User: How can a nanobody grip a surface where greasy methionines lie among charged side chains and strand backbone that needs hydrogen-bond partners? The target is copper resistance protein C from Thiothrix.

Target sequence: MKLMKILAATLLLVSSSVFAHTSLKSSVPANNAMLDKAPTELSLTFGAKVKLVGLTVVDSKGAKVALDFKAPKDMQTSFTQKLPMLKPEMYTVAWVMMGADMHKMSGKFGFMVHGPNGAMPQSHDAMPHPH

Starting nanobody: QVQLQESGGGLVQAGDSLRLSCAASGRISSNDIMGWFRQAPGKEREFVAASGTSTYYADSVKGRFTISRNNAKNTVYLQMNSLKPEDTAVYYCVAQGESSSGSSSGGNTEFYWGQGTQVTVSS

Backbone model:
């Protein structure tokens, strides 16, 4: 993270060793968000233009939330999906994307809706963690 | 992959206290959600308490239950005071942790569940 990141910035092929940094960069709701109000839409932002090929949302019982997801035809960096009314629950979002190199990547993040209230969500970027 | 192990359940009388513990194996970030759900016989599993960037409680337990966690030990606790017969349930620990599926870094998480611990409150 410290000095070694400086060296990585000079290599053209560093993207393969940091492919995780070119996948999902952020989301709304953010990973680990705890929300008083159910979100009305889901936003995903990737580090590059990608083909979003899959998107599902499940609750804590594994039941799928009914999305009207249709994979966009064009590669984009950001995507928005309308959500139906979400009851208080814990939700897992699973996404699948394809990069320009035809490489598929997938991931998951989670958020919680804990009840009706007007408080602002305390969201976090779904992005780079020191692992 | 996260594995969760609950402990501390048992049989108590109304008005008593119990403290549940749930130790997690695997990587859990300090901001990842850890919490408790419960399921009474014949009922749907319901939210009890969660700790993450903030702390939240179901209305039915506010003022009686306190969630806390020790991030260094990857452990979440539920202090249950002034127990009532309607608190009788299997209590499940839940934690957000690193997913073993997918190829993304950062935010590649999912929820994991313990096997549950029985709490029985007699009148």
């Amino acid at each position: 993270m410290k000095l070694m990141k400086i060296l990585a910035a000079t290599l053209l092929l560093v993207s393969s060793s940091v492919f995780a940094h070119t996948s999902l960069k952020s989301s709304v709701p953010a990973n680990n968000a705890m929300l008083d109000k159910a979100p009305t839409e889901l936003s995903l932002t990737f580090g590059a233009k990608v083909k979003l090929v899959g998107l599902t949302v499940v609750d804590s019982k594994g039941a799928k939330v009914a999305l009207d997801f249709k994979a966009p035809k064009d590669m984009q960096t950001s995507f928005t999906q309308k959500l139906p009314m979400l009851k208080p629950e814990m939700y897992t979002v699973a996404w699948v994307m394809m990069g320009a190199d035809m490489h598929k990547m997938s991931g998951k993040f989670g958020f919680m809706v804990h009840g009706p209230n007007g408080a602002m969500p305390q969201s976090h970027d779904a992005m780079p963690h020191p692992h | 992959q996260v594995q969760l192990q609950e402990s501390g359940g048992g049989l108590v009388q109304a008005g008593d206290s119990l403290r549940l513990s749930c130790a997690a194996s695997g990587r859990i970030s300090s901001n990842d959600i850890m919490g408790w759900f419960r399921q009474a016989p014949g009922k749907e599993r319901e939210f009890v308490a969660a700790s993450g960037t903030s702390t939240y409680y179901a209305d039915s337990v506010k003022g009686r239950f306190t969630i806390s966690r020790n991030n260094a030990k990857n452990t979440v606790y539920l202090q249950m005071n002034s127990l009532k017969p309607e608190d009788t349930a299997v209590y499940y620990c839940v934690a957000q942790g690193e997913s073993s599926s997918g190829s993304s870094s950062g935010g590649n998480t999912e929820f994991y569940w313990g096997q549950g611990t029985q709490v029985t409150v007699s009148s």

Reply: The starting design covers target Met34, Met90 and Met112 with nonpolar side chains, while CDR3 pairs with the backbone of target Ser106 and Lys108. All structures and outcomes here are computed predictions of the interface, not measurements. Numbering is sequential along each chain, and each mutant is compared with the parent sequence, the best design so far.

User: What does isoleucine in place of Ser51 do?

Reply: This CDR2 serine only grazes target Met34. Predicted binding is essentially unchanged, and isoleucine makes no closer contact, so serine stays.

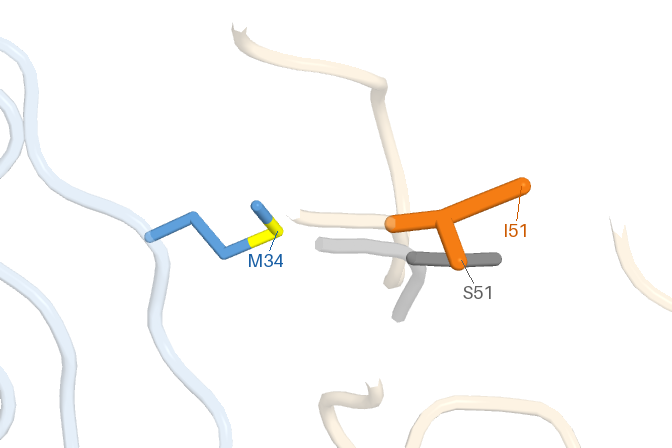
Isoleucine (orange) in place of Ser51 (gray), with target Met34 (blue). Dashes in these pictures mark polar contacts in a single prediction; a bond that most other predictions lack is treated as absent in the text.

User: And asparagine in place of Tyr56, with tyrosine in place of Gly102?

Reply: Tyr56 in CDR2 rests against target Met34 and His114; Gly102 in CDR3 skims target Ser106 and Gly107. The mutant underperforms in silico. Asn56 hydrogen-bonds to target His114 but leaves the methionine. Tyr102 lies against the strand, yet the binder shifts and its Ser101 and Ser103 lose hydrogen bonds. Either edit could be responsible.

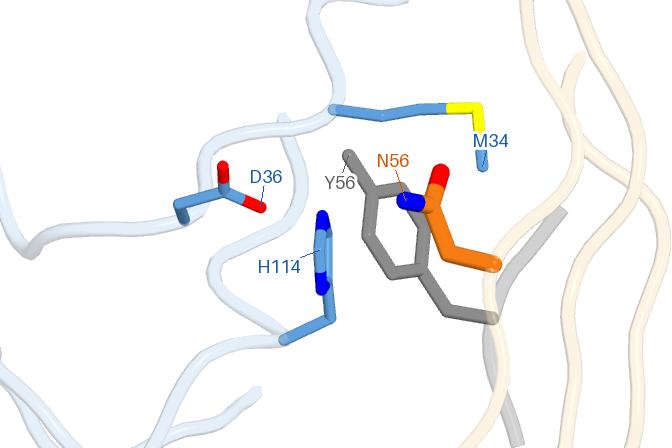
Asparagine in place of Tyr56, with target Met34, Asp36 and His114.

User: What about histidine in place of Ser54?

Reply: Ser54, in CDR2, lightly brushes target Met34. The modelled interaction holds about level, with histidine just as peripheral, and the edit is dropped.

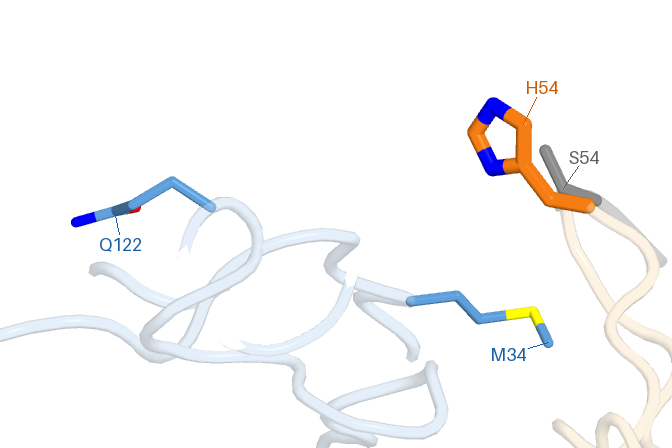
Histidine in place of Ser54, with target Met34 and Gln122.

User: And arginine in place of Ser54?

Reply: From that same faint contact with target Met34, the edit is predicted to improve binding. Arg54 lies along the methionine and forms a salt bridge with target Asp36, while binder Tyr56 gains contacts with target Asp36 and Met112. A long chain with a positive tip probably suits this pairing of greasy and acidic neighbours. Arg54 joins the parent sequence.

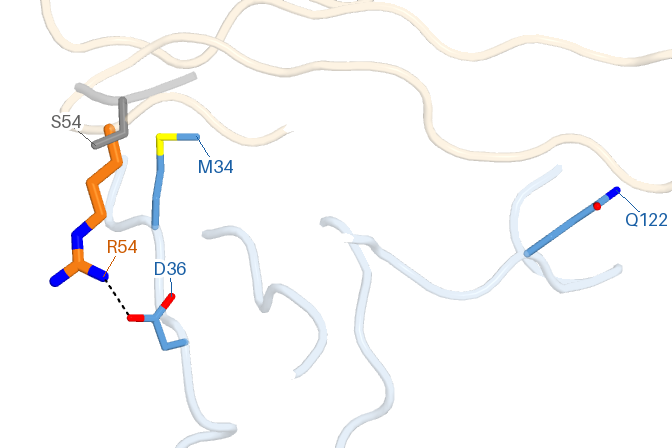
Arginine in place of Ser54, with target Met34, Asp36 and Gln122.

User: What follows from valine in place of Ile33 and glutamate in place of Ser104?

Reply: Ile33 in CDR1 touches target Asn32 and Met34; Ser104 in CDR3 meets target Trp95 and pairs with the backbone of target Ser106. The modelled interaction gets much weaker. Val33 keeps only the methionine, and Glu104 loses both of serine's contacts. Glutamate may be too large or too charged here, though valine could share the blame.

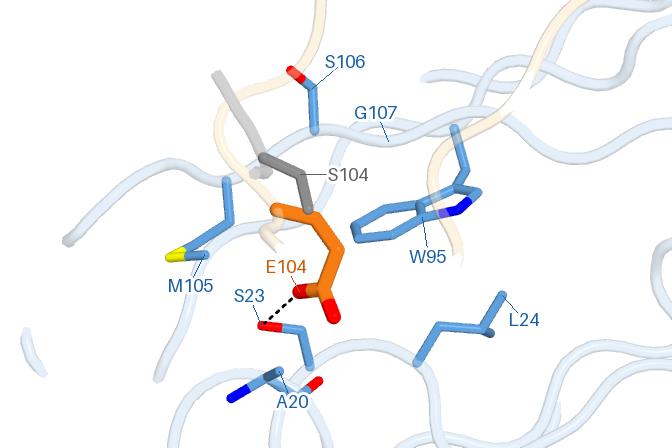
Glutamate in place of Ser104, with target residues including Trp95, Met105 and Ser106.

User: How about leucine in place of Ala58, plus arginine in place of Asn108?

Reply: Ala58 in CDR2 hardly reaches target Gly118; Asn108 in CDR3 touches target Gly107 and hydrogen-bonds to the backbone of target Lys108. The pair is predicted to impair binding. Leu58 finds no lasting partner. Arg108 makes a backbone bond to the lysine, but the binder shifts and its Ser104 unpairs, suggesting a disturbed loop.

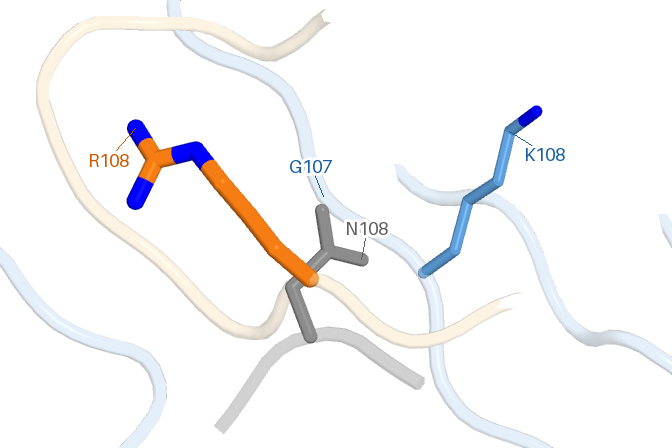
Arginine in place of Asn108, with target Gly107 and Lys108.

User: And aspartate in place of Ser104, with arginine in place of Glu110?

Reply: Ser104 holds target Trp95 and Ser106, and Glu110 in CDR3 forms a salt bridge with target Lys108. In silico, this mutant underperforms. Both new residues make only glancing contacts in a shifted pose. Losing the bridge and the backbone pairing plausibly explains it.

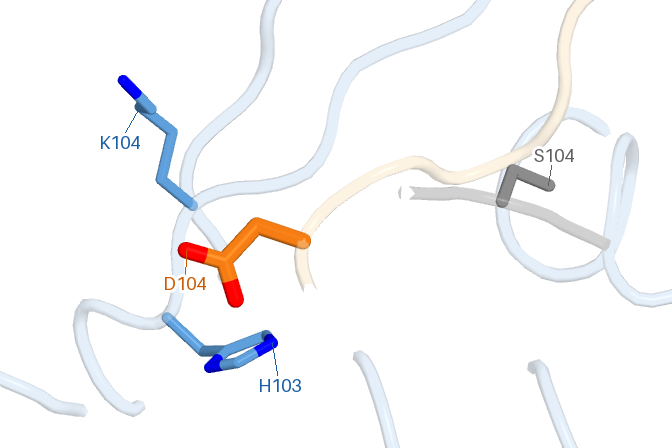
Aspartate in place of Ser104, with target His103 and Lys104 and the old binder laid onto the new pose.

User: What of glycine in place of Ser103 and glutamate in place of Asn108?

Reply: Ser103 touches target Met105 and hydrogen-bonds to target Ser106; Asn108 engages target Gly107 and Lys108. The modelled interaction weakens. Gly103 has no stable contact, Glu108 keeps only the target glycine, and binder Ser104 lets go as the pose changes. Glycine's flexibility may loosen the loop, but its effect is not isolated.

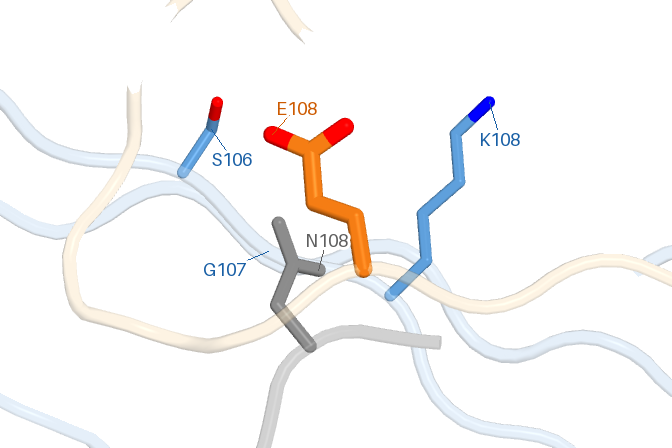
Glutamate in place of Asn108, with target Ser106, Gly107 and Lys108.

User: Suppose there is glutamine in place of Ala50 and arginine in place of Asn108?

Reply: Ala50 in CDR2 sits against target Met112, and Asn108 beside target Gly107 and Lys108. These edits are predicted to diminish binding sharply. No reliable pose emerges, so contacts cannot explain it. Arg108 also appears in a milder setback, hinting that glutamine crowds position 50.

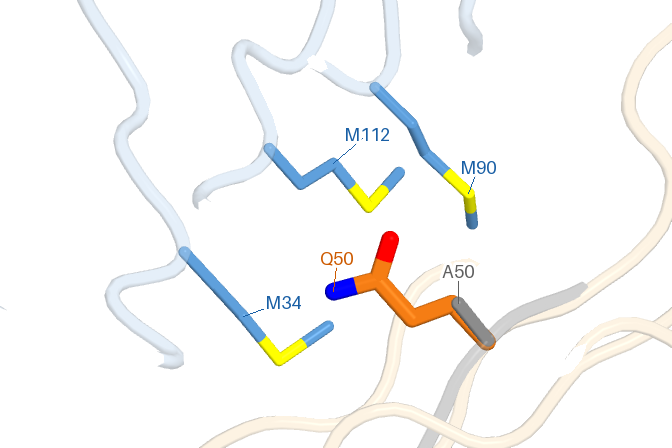
Glutamine in place of Ala50, laid onto the earlier design's pose, with target Met34, Met90 and Met112.

User: What about leucine in place of Ile33 and tryptophan in place of Tyr56?

Reply: Ile33 touches target Asn32 and Met34; Tyr56 covers target Met34, Met112 and His114 and hydrogen-bonds to target Asp36. The mutant underperforms the parent sequence in silico. Leucine keeps the same partners, while tryptophan adds target Leu35 and Val113 but lacks the hydrogen bond. The contacts give no clear cause; touching more residues need not mean fitting better.

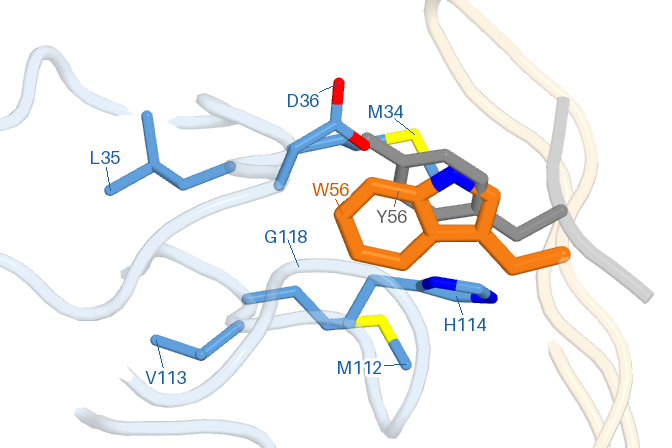
Tryptophan in place of Tyr56, with target residues including Met34, Leu35, Met112, Val113 and His114.

User: What does arginine in place of Glu110 do alone?

Reply: Glu110 pairs with target Lys108, and reversing its charge is predicted to impair binding. Arg110 puts a positive charge near the lysine, the binder moves, and its Ser103 and Ser104 lose their backbone pairing. Trading attraction for repulsion probably unsettles the loop.

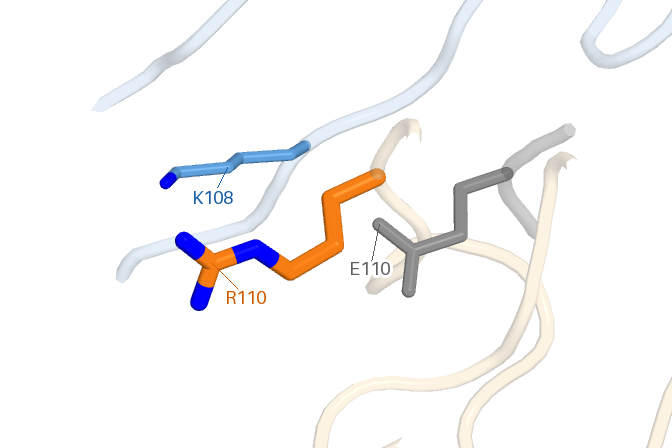
Arginine in place of Glu110, with target Lys108.

User: And threonine in place of Val94, with aspartate in place of Thr109?

Reply: In CDR3, Val94 touches target Met90, while Thr109 hydrogen-bonds to target Asn31 and the backbone of target Lys108. The modelled interaction gets weaker. Those contacts all survive, though binder Asp59 leaves target Asn117. The cause is unclear, but burying a hydroxyl against methionine may be costly.

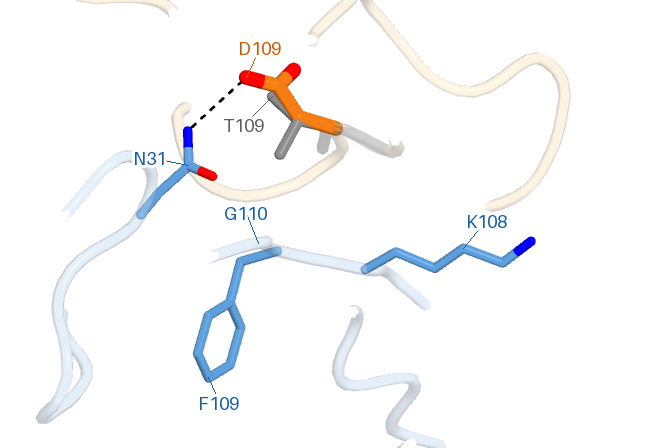
Aspartate in place of Thr109, with target Asn31, Lys108, Phe109 and Gly110.

User: How does tyrosine in place of Arg54 fare with histidine in place of Glu110?

Reply: The old residues form salt bridges with target Asp36 and Lys108, respectively. This mutant underperforms by a wide margin in silico. Tyr54 touches target Met34 and bonds to its backbone, His110 has no settled partner, and the pose shifts. Removing both bridges is the likely cost.

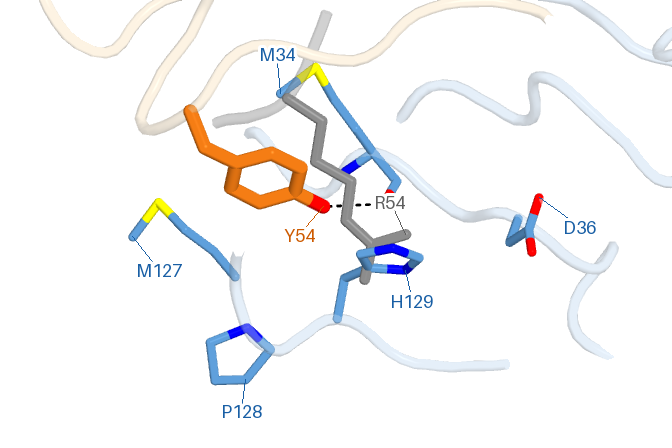
Tyrosine in place of Arg54, with target residues including Met34 and Asp36.

User: What about phenylalanine in place of Tyr56 and serine in place of Ala58?

Reply: Tyr56 contacts target Met34, Asp36, Met112 and His114; Ala58 just brushes target Gly118. Together the edits are predicted to boost binding. Phe56 gives up the hydrogen bond to the aspartate, keeps the other contacts and adds target Leu35, while Ser58 has no consistent partner. A plain ring may fit this largely nonpolar patch better, although neither edit appears alone. Both enter the parent sequence.

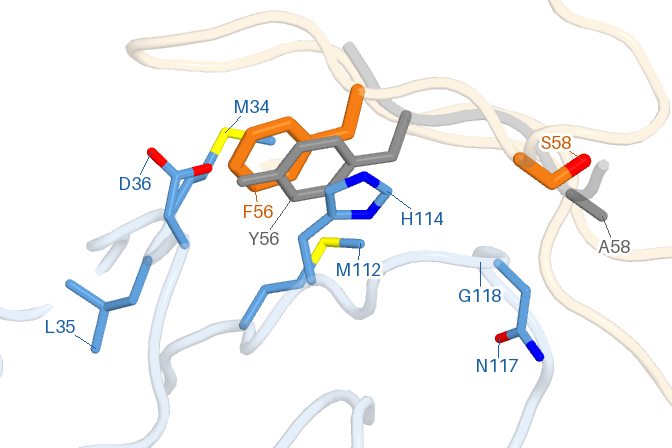
Phenylalanine in place of Tyr56 and serine in place of Ala58, with target residues including Met34, Leu35, Met112 and Gly118.

User: And histidine in place of Gln96, with tyrosine in place of Thr109?

Reply: Both CDR3 residues hydrogen-bond to target Asn31. Gln96 also contacts target Asn32 and Gly110, and Thr109 pairs with target Lys108. The modelled interaction gets stronger. His96 hydrogen-bonds to target Asn32 and rests on target Gly110; Tyr109 leans on target Asn31 and keeps the backbone pairing. Binder Asp32 and Ile33 also gain bonds to target Asn32, perhaps outweighing those lost by binder Ser103 and Asn108. Both edits carry forward.

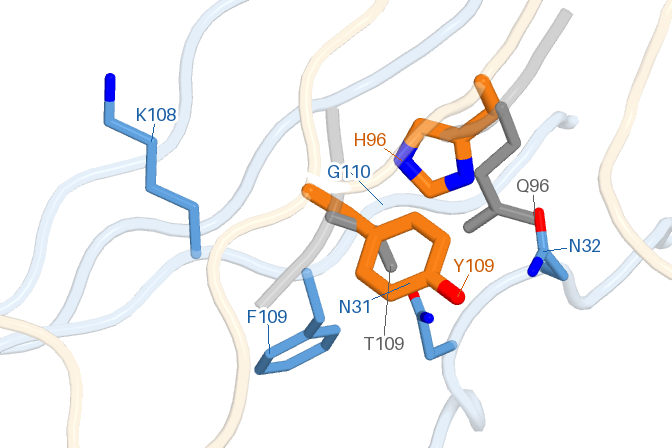
Histidine in place of Gln96 and tyrosine in place of Thr109, with target residues including Asn31, Asn32 and Lys108.

User: What happens with tyrosine in place of Ala50 and histidine in place of Tyr109?

Reply: Ala50 touches target Met112; Tyr109 meets target Asn31 and Lys108. The combination is predicted to impair binding severely. His109 retains both partners. Tyr50 reaches target Met34, Met90 and Met112, but binder Phe47 loses target Met112 and binder Phe56 loses target Leu35. Bulk at position 50 may displace its neighbours.

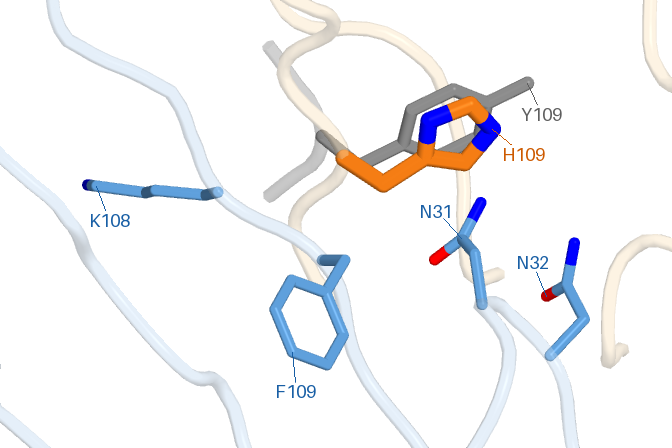
Histidine in place of Tyr109, with target Asn31, Asn32, Lys108 and Phe109.

User: And methionine in place of Asp59?

Reply: Asp59 in CDR2 now only grazes target Asn117. Predicted binding stays about the same. Methionine settles against target Asn117 and Gly118, apparently too peripheral to matter, and the parent sequence stands.

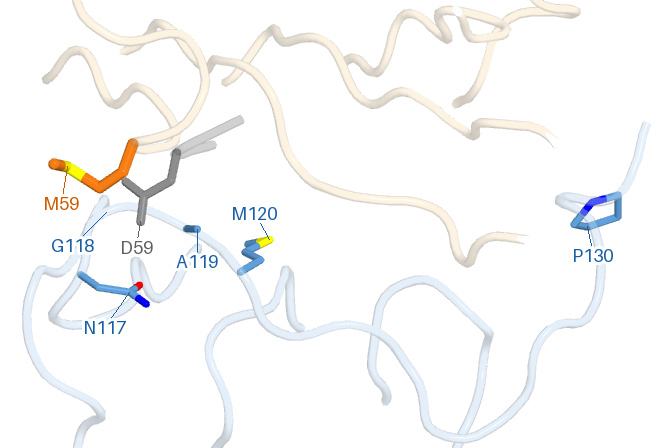
Methionine in place of Asp59, with target residues including Asn117 and Gly118.

User: Which design is best overall, and what does this target want?

Reply: The best carries Arg54, Phe56, Ser58, His96 and Tyr109, and far outperforms the start in silico, with a confidently predicted interface.

Final sequence: QVQLQESGGGLVQAGDSLRLSCAASGRISSNDIMGWFRQAPGKEREFVAASGTRTFYSDSVKGRFTISRNNAKNTVYLQMNSLKPEDTAVYYCVAHGESSSGSSSGGNYEFYWGQGTQVTVSS

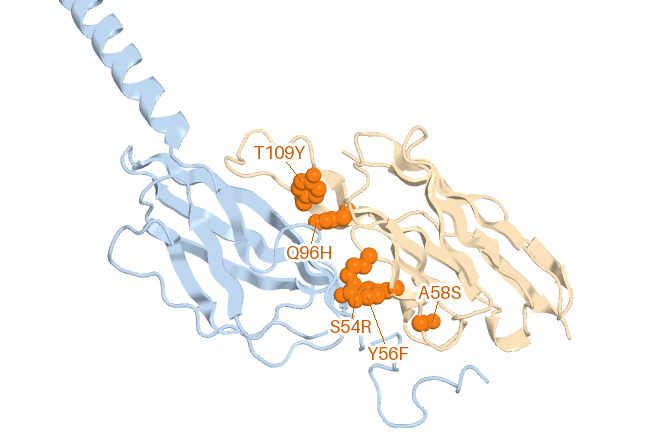
The final complex, with the target pale blue, the binder pale orange and side chains that differ from the start as orange spheres.

The predictions favor nonpolar cover for the methionines: binder Phe37, Val94, Phe111 and Trp113 on target Met90, binder Phe47, Ala50 and Phe56 on target Met112, and binder Ile33 and Phe56 on target Met34. Around these they favor complementary charges, with binder Arg54, Glu110 and Glu44 facing target Asp36, Lys108 and Lys61, respectively. CDR3 does best paired with the backbone of target Ser106 and Lys108, with its His96 and Tyr109 rings against target Asn32 and Asn31.

They disfavor positive charge at binder position 110. Less certainly, because the edits come in pairs, they also disfavor bulk at 50, acidic residues at 104, replacing Asn108, and either asparagine or tryptophan at 56.